Biochemist: What is the target, and where does the binder sit?

Structural biologist: It is a bacterial clan AA aspartic protease. A helical minibinder of 90 residues lies against several of its strands and nearby loops.

Biochemist: The target sequence is: MMMGSVNSRREAIIQFVVLGENHQRQAIKAVIDTGYTGFLTLPSAIITKLGLTWYMQEEGILGDGSLCMFNVFEATVIWDGQIKSIEINESETDPLVGMGLLDGYELNIQGFAGGLVTIKPLS

The starting binder is: RSEAEQRRAIAAFRRWLRRAGNGPGEEEFQARLMSLDSRGKALYKALYRYLREQRVEEARRAAEELREYLREGGAMPELAEAIREFLEAL

In silico complex, binder last:
């Protein structure tokens, strides 16, 4: 089970470790975004620091409806005590956790500042 | 082939793919990969994911389809050869 909290901006925050090259470990605080179907977004600075492996470019649609290309990397994370190999979408926003990492889990959010966030395996 | 031999074949091919896209000559590899049409890109993406997930039979099928696609298009001969070697070792 993973635990986090709702911050003063009403964002549900969870923290976990992303593994990089040369035995690097980075604790990442991410906003849970159930509207994001991928796994995790990270800004370029963190991707470069960790030496994450480029995998592909994908086409996405920005908020204004325009098309853009974005880089996709791969990384290993420690998620609920388990090592997972996942895709990282490069984005300059705060890190987002999407439904890809929540697959197989129950998410509970107490919807107020300081409220508890829990992520519990369903099996 | 044994399960251990298959894991080694997958590991070797994954190492090749990572070096191709992230080592010397990466810009050319990335550009050639991104110039493939939607089917070629989808096959590459599927293969990469199946290898990562250790889904041996799905990886075999995706590798065979991608190799045929590359040969028919005369595209990325080094990748086509790496796929052939993977399939032979698998």
């Amino acid at each position: 089970m993973m635990m986090g909290s709702v911050n003063s901006r009403r964002e549900a925050i969870i923290q976990f470790v992303v593994l990089g090259e040369n035995h690097q470990r980075q604790a990442i605080k991410a906003v849970i975004d159930t509207g994001y179907t991928g796994f995790l977004t990270l800004p370029s600075a963190i991707i470069t620091k960790l030496g994450l492996t480029w995998y592909m470019q994908e086409e996405g649609i920005l908020g204004d409806g325009s098309l853009c290309m974005f880089n996709v990397f791969e990384a290993t994370v420690i998620w609920d005590g388990q090592i997972k190999s996942i895709e990282i979408n490069e984005s300059e926003t705060d890190p987002l956790v999407g439904m890809g990492l929540l697959d197989g889990y129950e998410l509970n959010i107490q919807g107020f500042a300081g409220g508890l966030v829990t992520i519990k395996p369903l099996s | 082939r044994s399960e251990a031999e298959q894991r080694r074949a997958i590991a070797a091919f994954r190492r090749w793919l990572r070096r191709a896209g992230n080592g010397p000559g990466e810009e050319e590899f990335q550009a050639r990969l991104m110039s493939l049409d939607s089917r070629g890109k989808a096959l590459y993406k599927a293969l990469y994911r199946y290898l990562r997930e250790q889904r041996v039979e799905e990886a075999r099928r995706a590798a065979e389809e991608l190799r045929e696609y590359l040969r028919e298009g005369g595209a990325m001969p080094e990748l086509a050869e790496a796929i052939r070697e993977f399939l032979e070792a698998l």

What does the site offer?

Structural biologist: The target's W54, Y55 and M56 form an aromatic, hydrophobic patch, accompanied by the acidic E58, E74 and E87. All structures and effects here come from computation, not experiment.

Biochemist: Take N22H+Y44I in the binder. What do the original residues touch?

Structural biologist: N22, in helix 1, rests on the target's T53 and W54 and hydrogen-bonds to the W54 backbone. Y44, in helix 3, contacts target M56. The candidate ranks far lower than the start, which remains the parent sequence. No reliable pose emerges, and either change could be responsible.

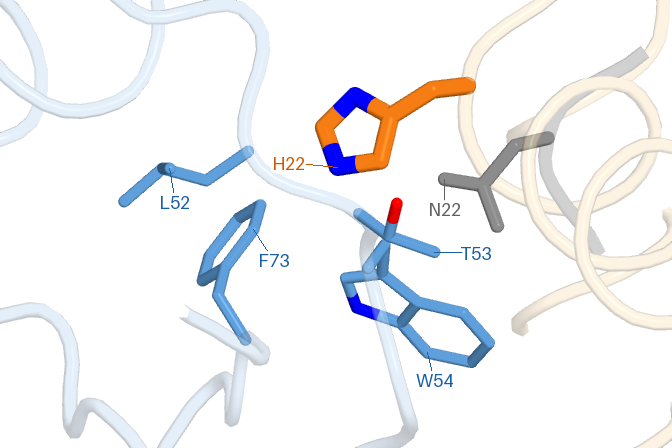
N22H near target T53 and W54, with the old side chain gray, the new one orange and target residues blue. Only one of the repeated predictions is pictured each time, with dashes for its possible hydrogen bonds; the discussion ignores those that don't recur across predictions.

Biochemist: What about K41R+Y44S?

Structural biologist: Both original residues lie in helix 3, against target M56. The pair is predicted to weaken binding greatly, leaving the binder's placement uncertain. Serine may be too small to cover the methionine, though K41R could also contribute.

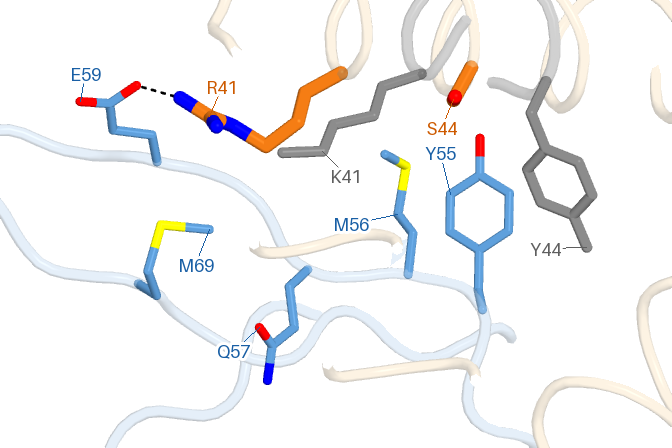
K41R+Y44S near target Y55, M56 and Q57.

Biochemist: And Y44I+R52S?

Structural biologist: Y44 meets target M56, while R52, further along helix 3, forms salt bridges with target E74 and E87 and touches S85. This is a much poorer predicted binder, with no dependable pose. Losing both an aromatic ring and a positive charge plausibly removes two anchors.

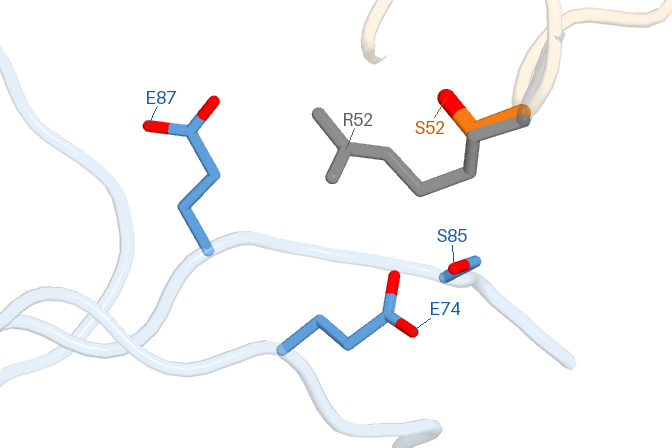
R52S, overlaid on the parent's pose, near target E74, S85 and E87.

Biochemist: How does N22Q+R49E fare?

Structural biologist: N22 contacts the target loop at T53 and W54. R49, in helix 3, hydrogen-bonds to target Y55 and pairs with E58 and E87. The combination is predicted to be strongly deleterious. Its contacts are uncertain, but glutamate would probably repel those acids. The part N22Q plays is unknown.

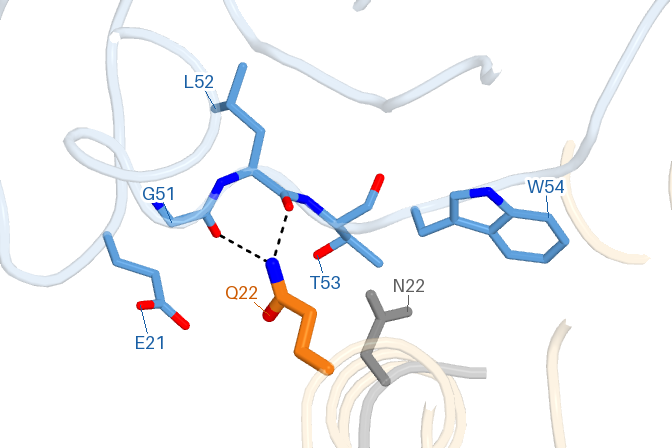
N22Q near target T53 and W54.

Biochemist: What does M34L do?

Structural biologist: M34, in helix 2, lies against target W54, M56 and Q57. The change is predicted to strengthen binding and enters the parent sequence. Leucine keeps the W54 and Q57 contacts but gives up M56. That alone doesn't explain the gain, although a less flexible side chain may help.

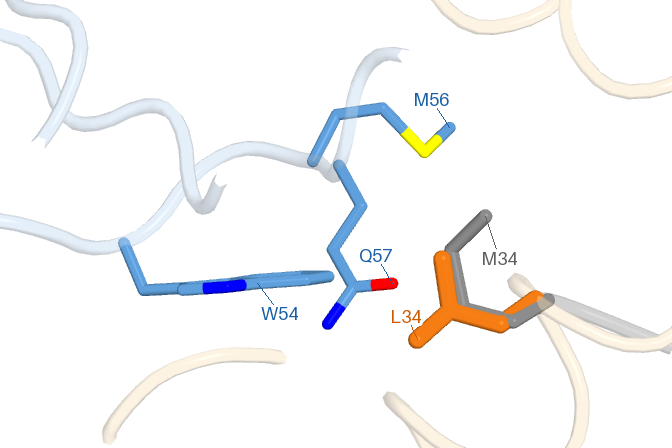
M34L near target W54, M56 and Q57.

Biochemist: What about G21L+L33Y?

Structural biologist: G21, in helix 1, only grazes target W54, and L33, in helix 2, touches W54 and M56. The candidate ranks higher, so both changes are kept. L21 now covers target W54 and Y55, while Y33 retains the leucine's partners.

Elsewhere, binder L17 reaches target Y55, and binder Y44 and K45 gain hydrogen bonds to the target backbone at Y55 and Q57, respectively. The binder also loses R18's salt bridge to E74, N22's packing against W54 and K45's against Y55. Fuller burial of the aromatic patch probably outweighs these losses, though neither change can be credited alone.

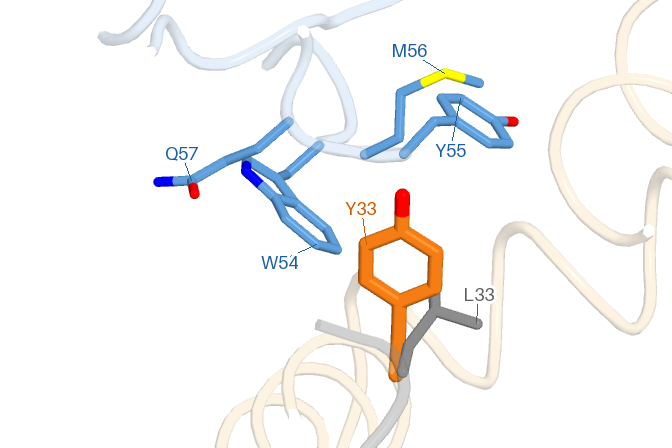
L33Y near target W54, Y55, M56 and Q57.

Biochemist: And S38P?

Structural biologist: S38, in helix 3, makes no lasting contact with the target. Proline is predicted to be beneficial and joins the parent sequence. It has no stable partner either, but binder L21 now reaches target T53. Proline may stiffen the local backbone and so adjust how the helices sit.

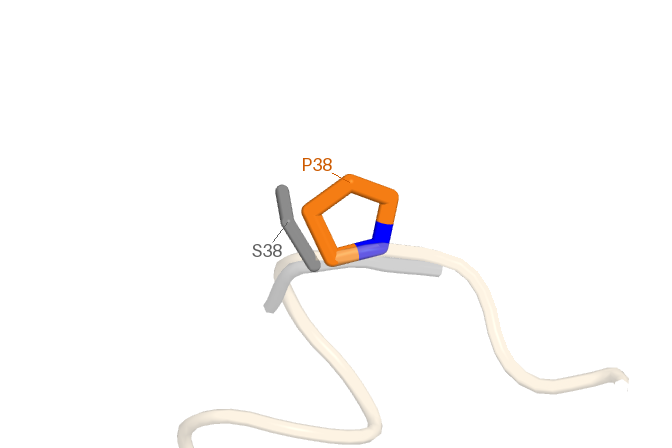
S38P, with no target residue close enough to draw.

Biochemist: What happens with K45L?

Structural biologist: K45, in helix 3, lies along target M56 and E58, forms a salt bridge with E58 and hydrogen-bonds to the Q57 backbone. Leucine is predicted to diminish binding sharply, and no trustworthy pose results. The position likely needs lysine's charged tip as well as its hydrocarbon stem.

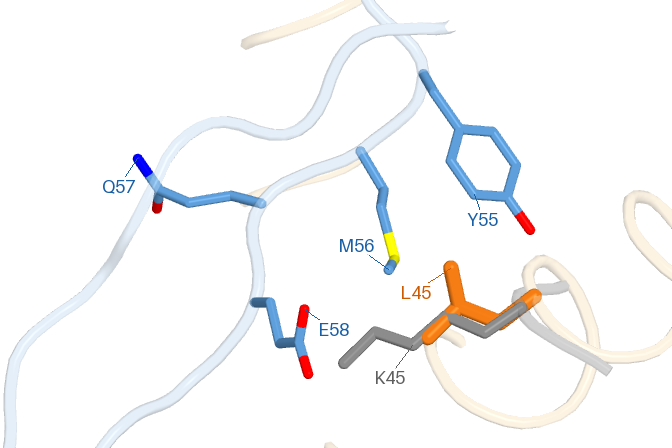
K45L near target M56, Q57 and E58.

Biochemist: How about R14L+Y44W?

Structural biologist: R14, in helix 1, pairs with target E74. Y44 touches target M56 and hydrogen-bonds to the Y55 backbone. This candidate ranks far lower and cannot be placed with confidence. Leucine removes a charge, and tryptophan adds bulk while lacking the hydroxyl, so either might disrupt the fit.

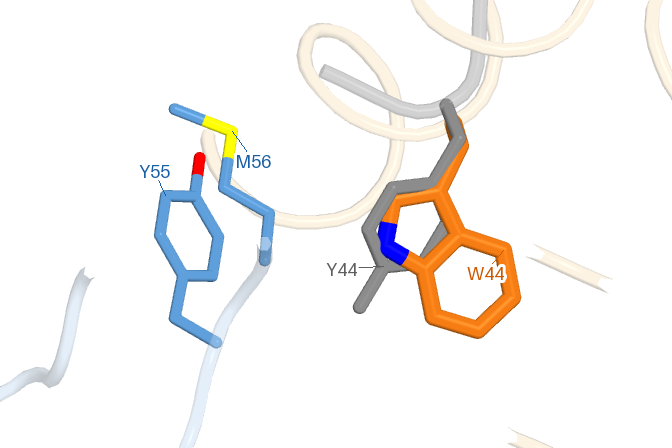
Y44W near target Y55 and M56.

Biochemist: And R49V?

Structural biologist: R49 bridges target E58 and E87 and also rests against the latter. Valine makes a much poorer predicted binder, without a settled pose. A short, neutral side chain presumably cannot hold the two acids, which fits the earlier result with the pair containing R49E.

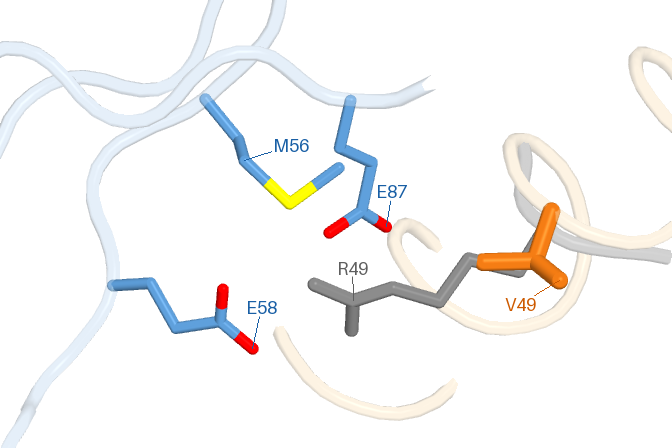
R49V near target E58 and E87.

Biochemist: What does Q30V+R52H do?

Structural biologist: Q30, in helix 2, touches target W54. R52 now runs along target S85, I86 and E87, with a hydrogen bond to the S85 backbone and a salt bridge to E87. Together the changes are predicted to weaken binding greatly. V30 still meets W54, and H52 keeps its S85 interactions but loses I86 and E87. Histidine's shorter reach and mostly neutral state are a likely cause, though valine may contribute.

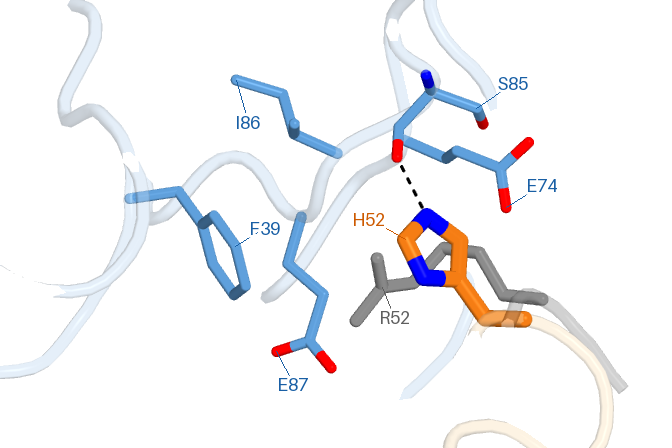
R52H near target S85, I86 and E87.

Biochemist: What about Y33M+R52Y?

Structural biologist: Y33 covers target W54 and M56, and R52 holds the target strand from S85 to E87. The candidate ranks much lower. M33 touches only M56, and Y52 only S85. Binder L17 and L21 leave target Y55, and N22 loses a hydrogen bond to target T53, although R18 regains target E74 and L34 regains target W54. Both charge pairing and aromatic coverage seem to suffer.

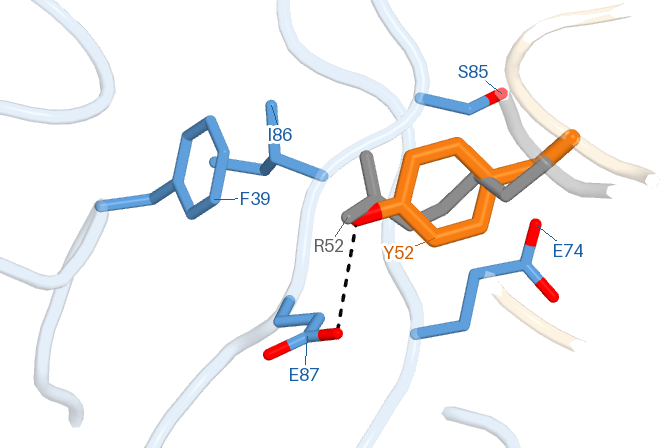
R52Y near target E74, S85 and E87.

Biochemist: And Q30L?

Structural biologist: Q30 sits against target W54. The change is predicted to be strongly deleterious, and the pose becomes unreliable. That single contact doesn't explain why, but a greasier neighbor for tryptophan is evidently not always favored.

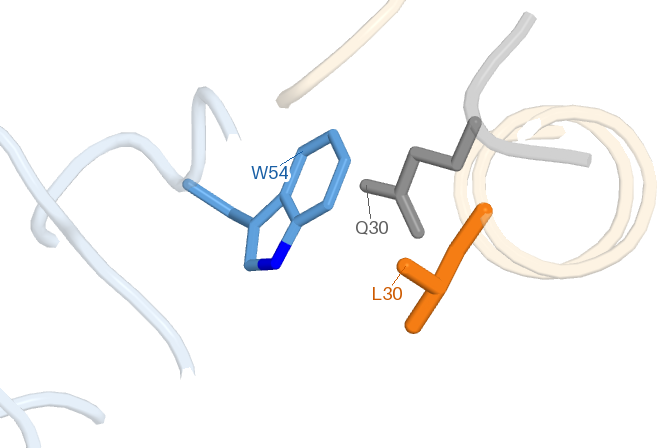
Q30L near target W54.

Biochemist: How does R18E+R52P fare?

Structural biologist: R18, in helix 1, touches target T53 and pairs with target E21, while R52 contacts target S85, I86 and E87. The pair is predicted to diminish binding severely, with no clear placement. Glutamate could repel E21, and proline removes a salt bridge and may distort helix 3.

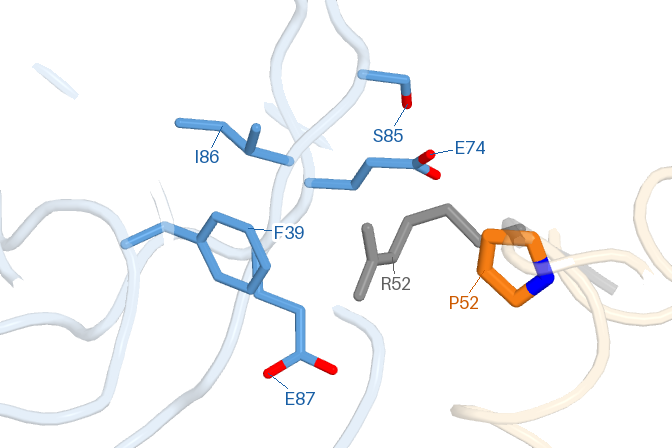
R52P near target S85, I86 and E87.

Biochemist: What happens with E26K+Y50A?

Structural biologist: Neither E26, in helix 2, nor Y50, in helix 3, touches the target consistently. The candidate is a better predicted binder and becomes the parent sequence. The new residues also lack steady partners, so contacts don't explain it. A more positive binder might suit this acidic site, but the two effects cannot be separated.

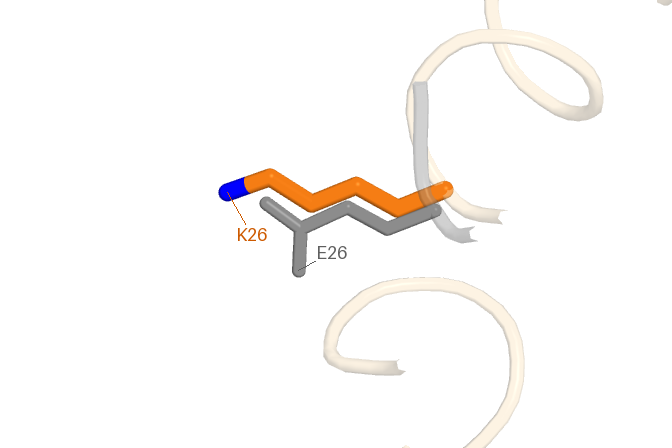
E26K, with no target residue close enough to draw.

Biochemist: And R14E+L34V?

Structural biologist: R14 forms a salt bridge with target E74, and L34 now rests on target Q57 alone. This candidate ranks far lower. E14 has no persistent contact, and V34 only brushes Q57. Charge reversal and a shorter side chain may each be costly.

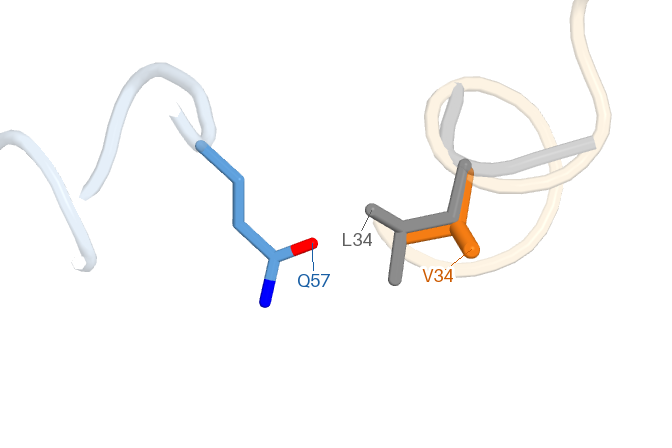
L34V near target Q57.

Biochemist: Which design ranks highest overall?

Structural biologist: The one carrying G21L+E26K+L33Y+M34L+S38P+Y50A. It ranks far higher than the start, and its interface is predicted with confidence.

Its sequence is: RSEAEQRRAIAAFRRWLRRALNGPGKEEFQARYLSLDPRGKALYKALYRALREQRVEEARRAAEELREYLREGGAMPELAEAIREFLEAL

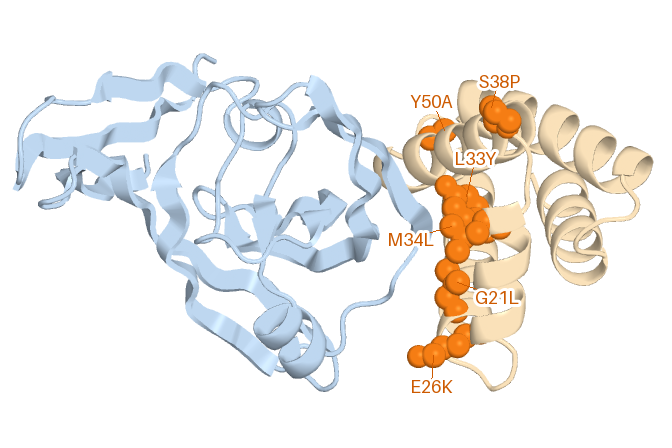
The final complex, with the target pale blue, the binder pale orange and side chains that differ from the start as orange spheres.

Biochemist: What does this target want from a binder?

Structural biologist: The predictions favor covering the target's W54, Y55 and M56 with leucines at binder positions 17 and 21 and tyrosines at 33, 44 and 48. Those tyrosines also make hydrogen bonds: Y33 to the target's Q57 backbone, Y44 to its Y55 backbone and Y48 to its E74. Binder R18 and N22 hold target T53. Glutamine is preferred to leucine at 30, leucine to methionine at 34, and proline to serine at 38.

They also favor long, positive side chains facing the target's acids: R14 for E74, K45 for E58, R49 for E58 and E87, and R52 for E87. They argue against neutralizing or reversing those charges, most directly at 45 and 49, where single changes isolate the effect. Replacing R14, Y44 or R52 also looks unfavorable, although that evidence comes entirely from paired changes.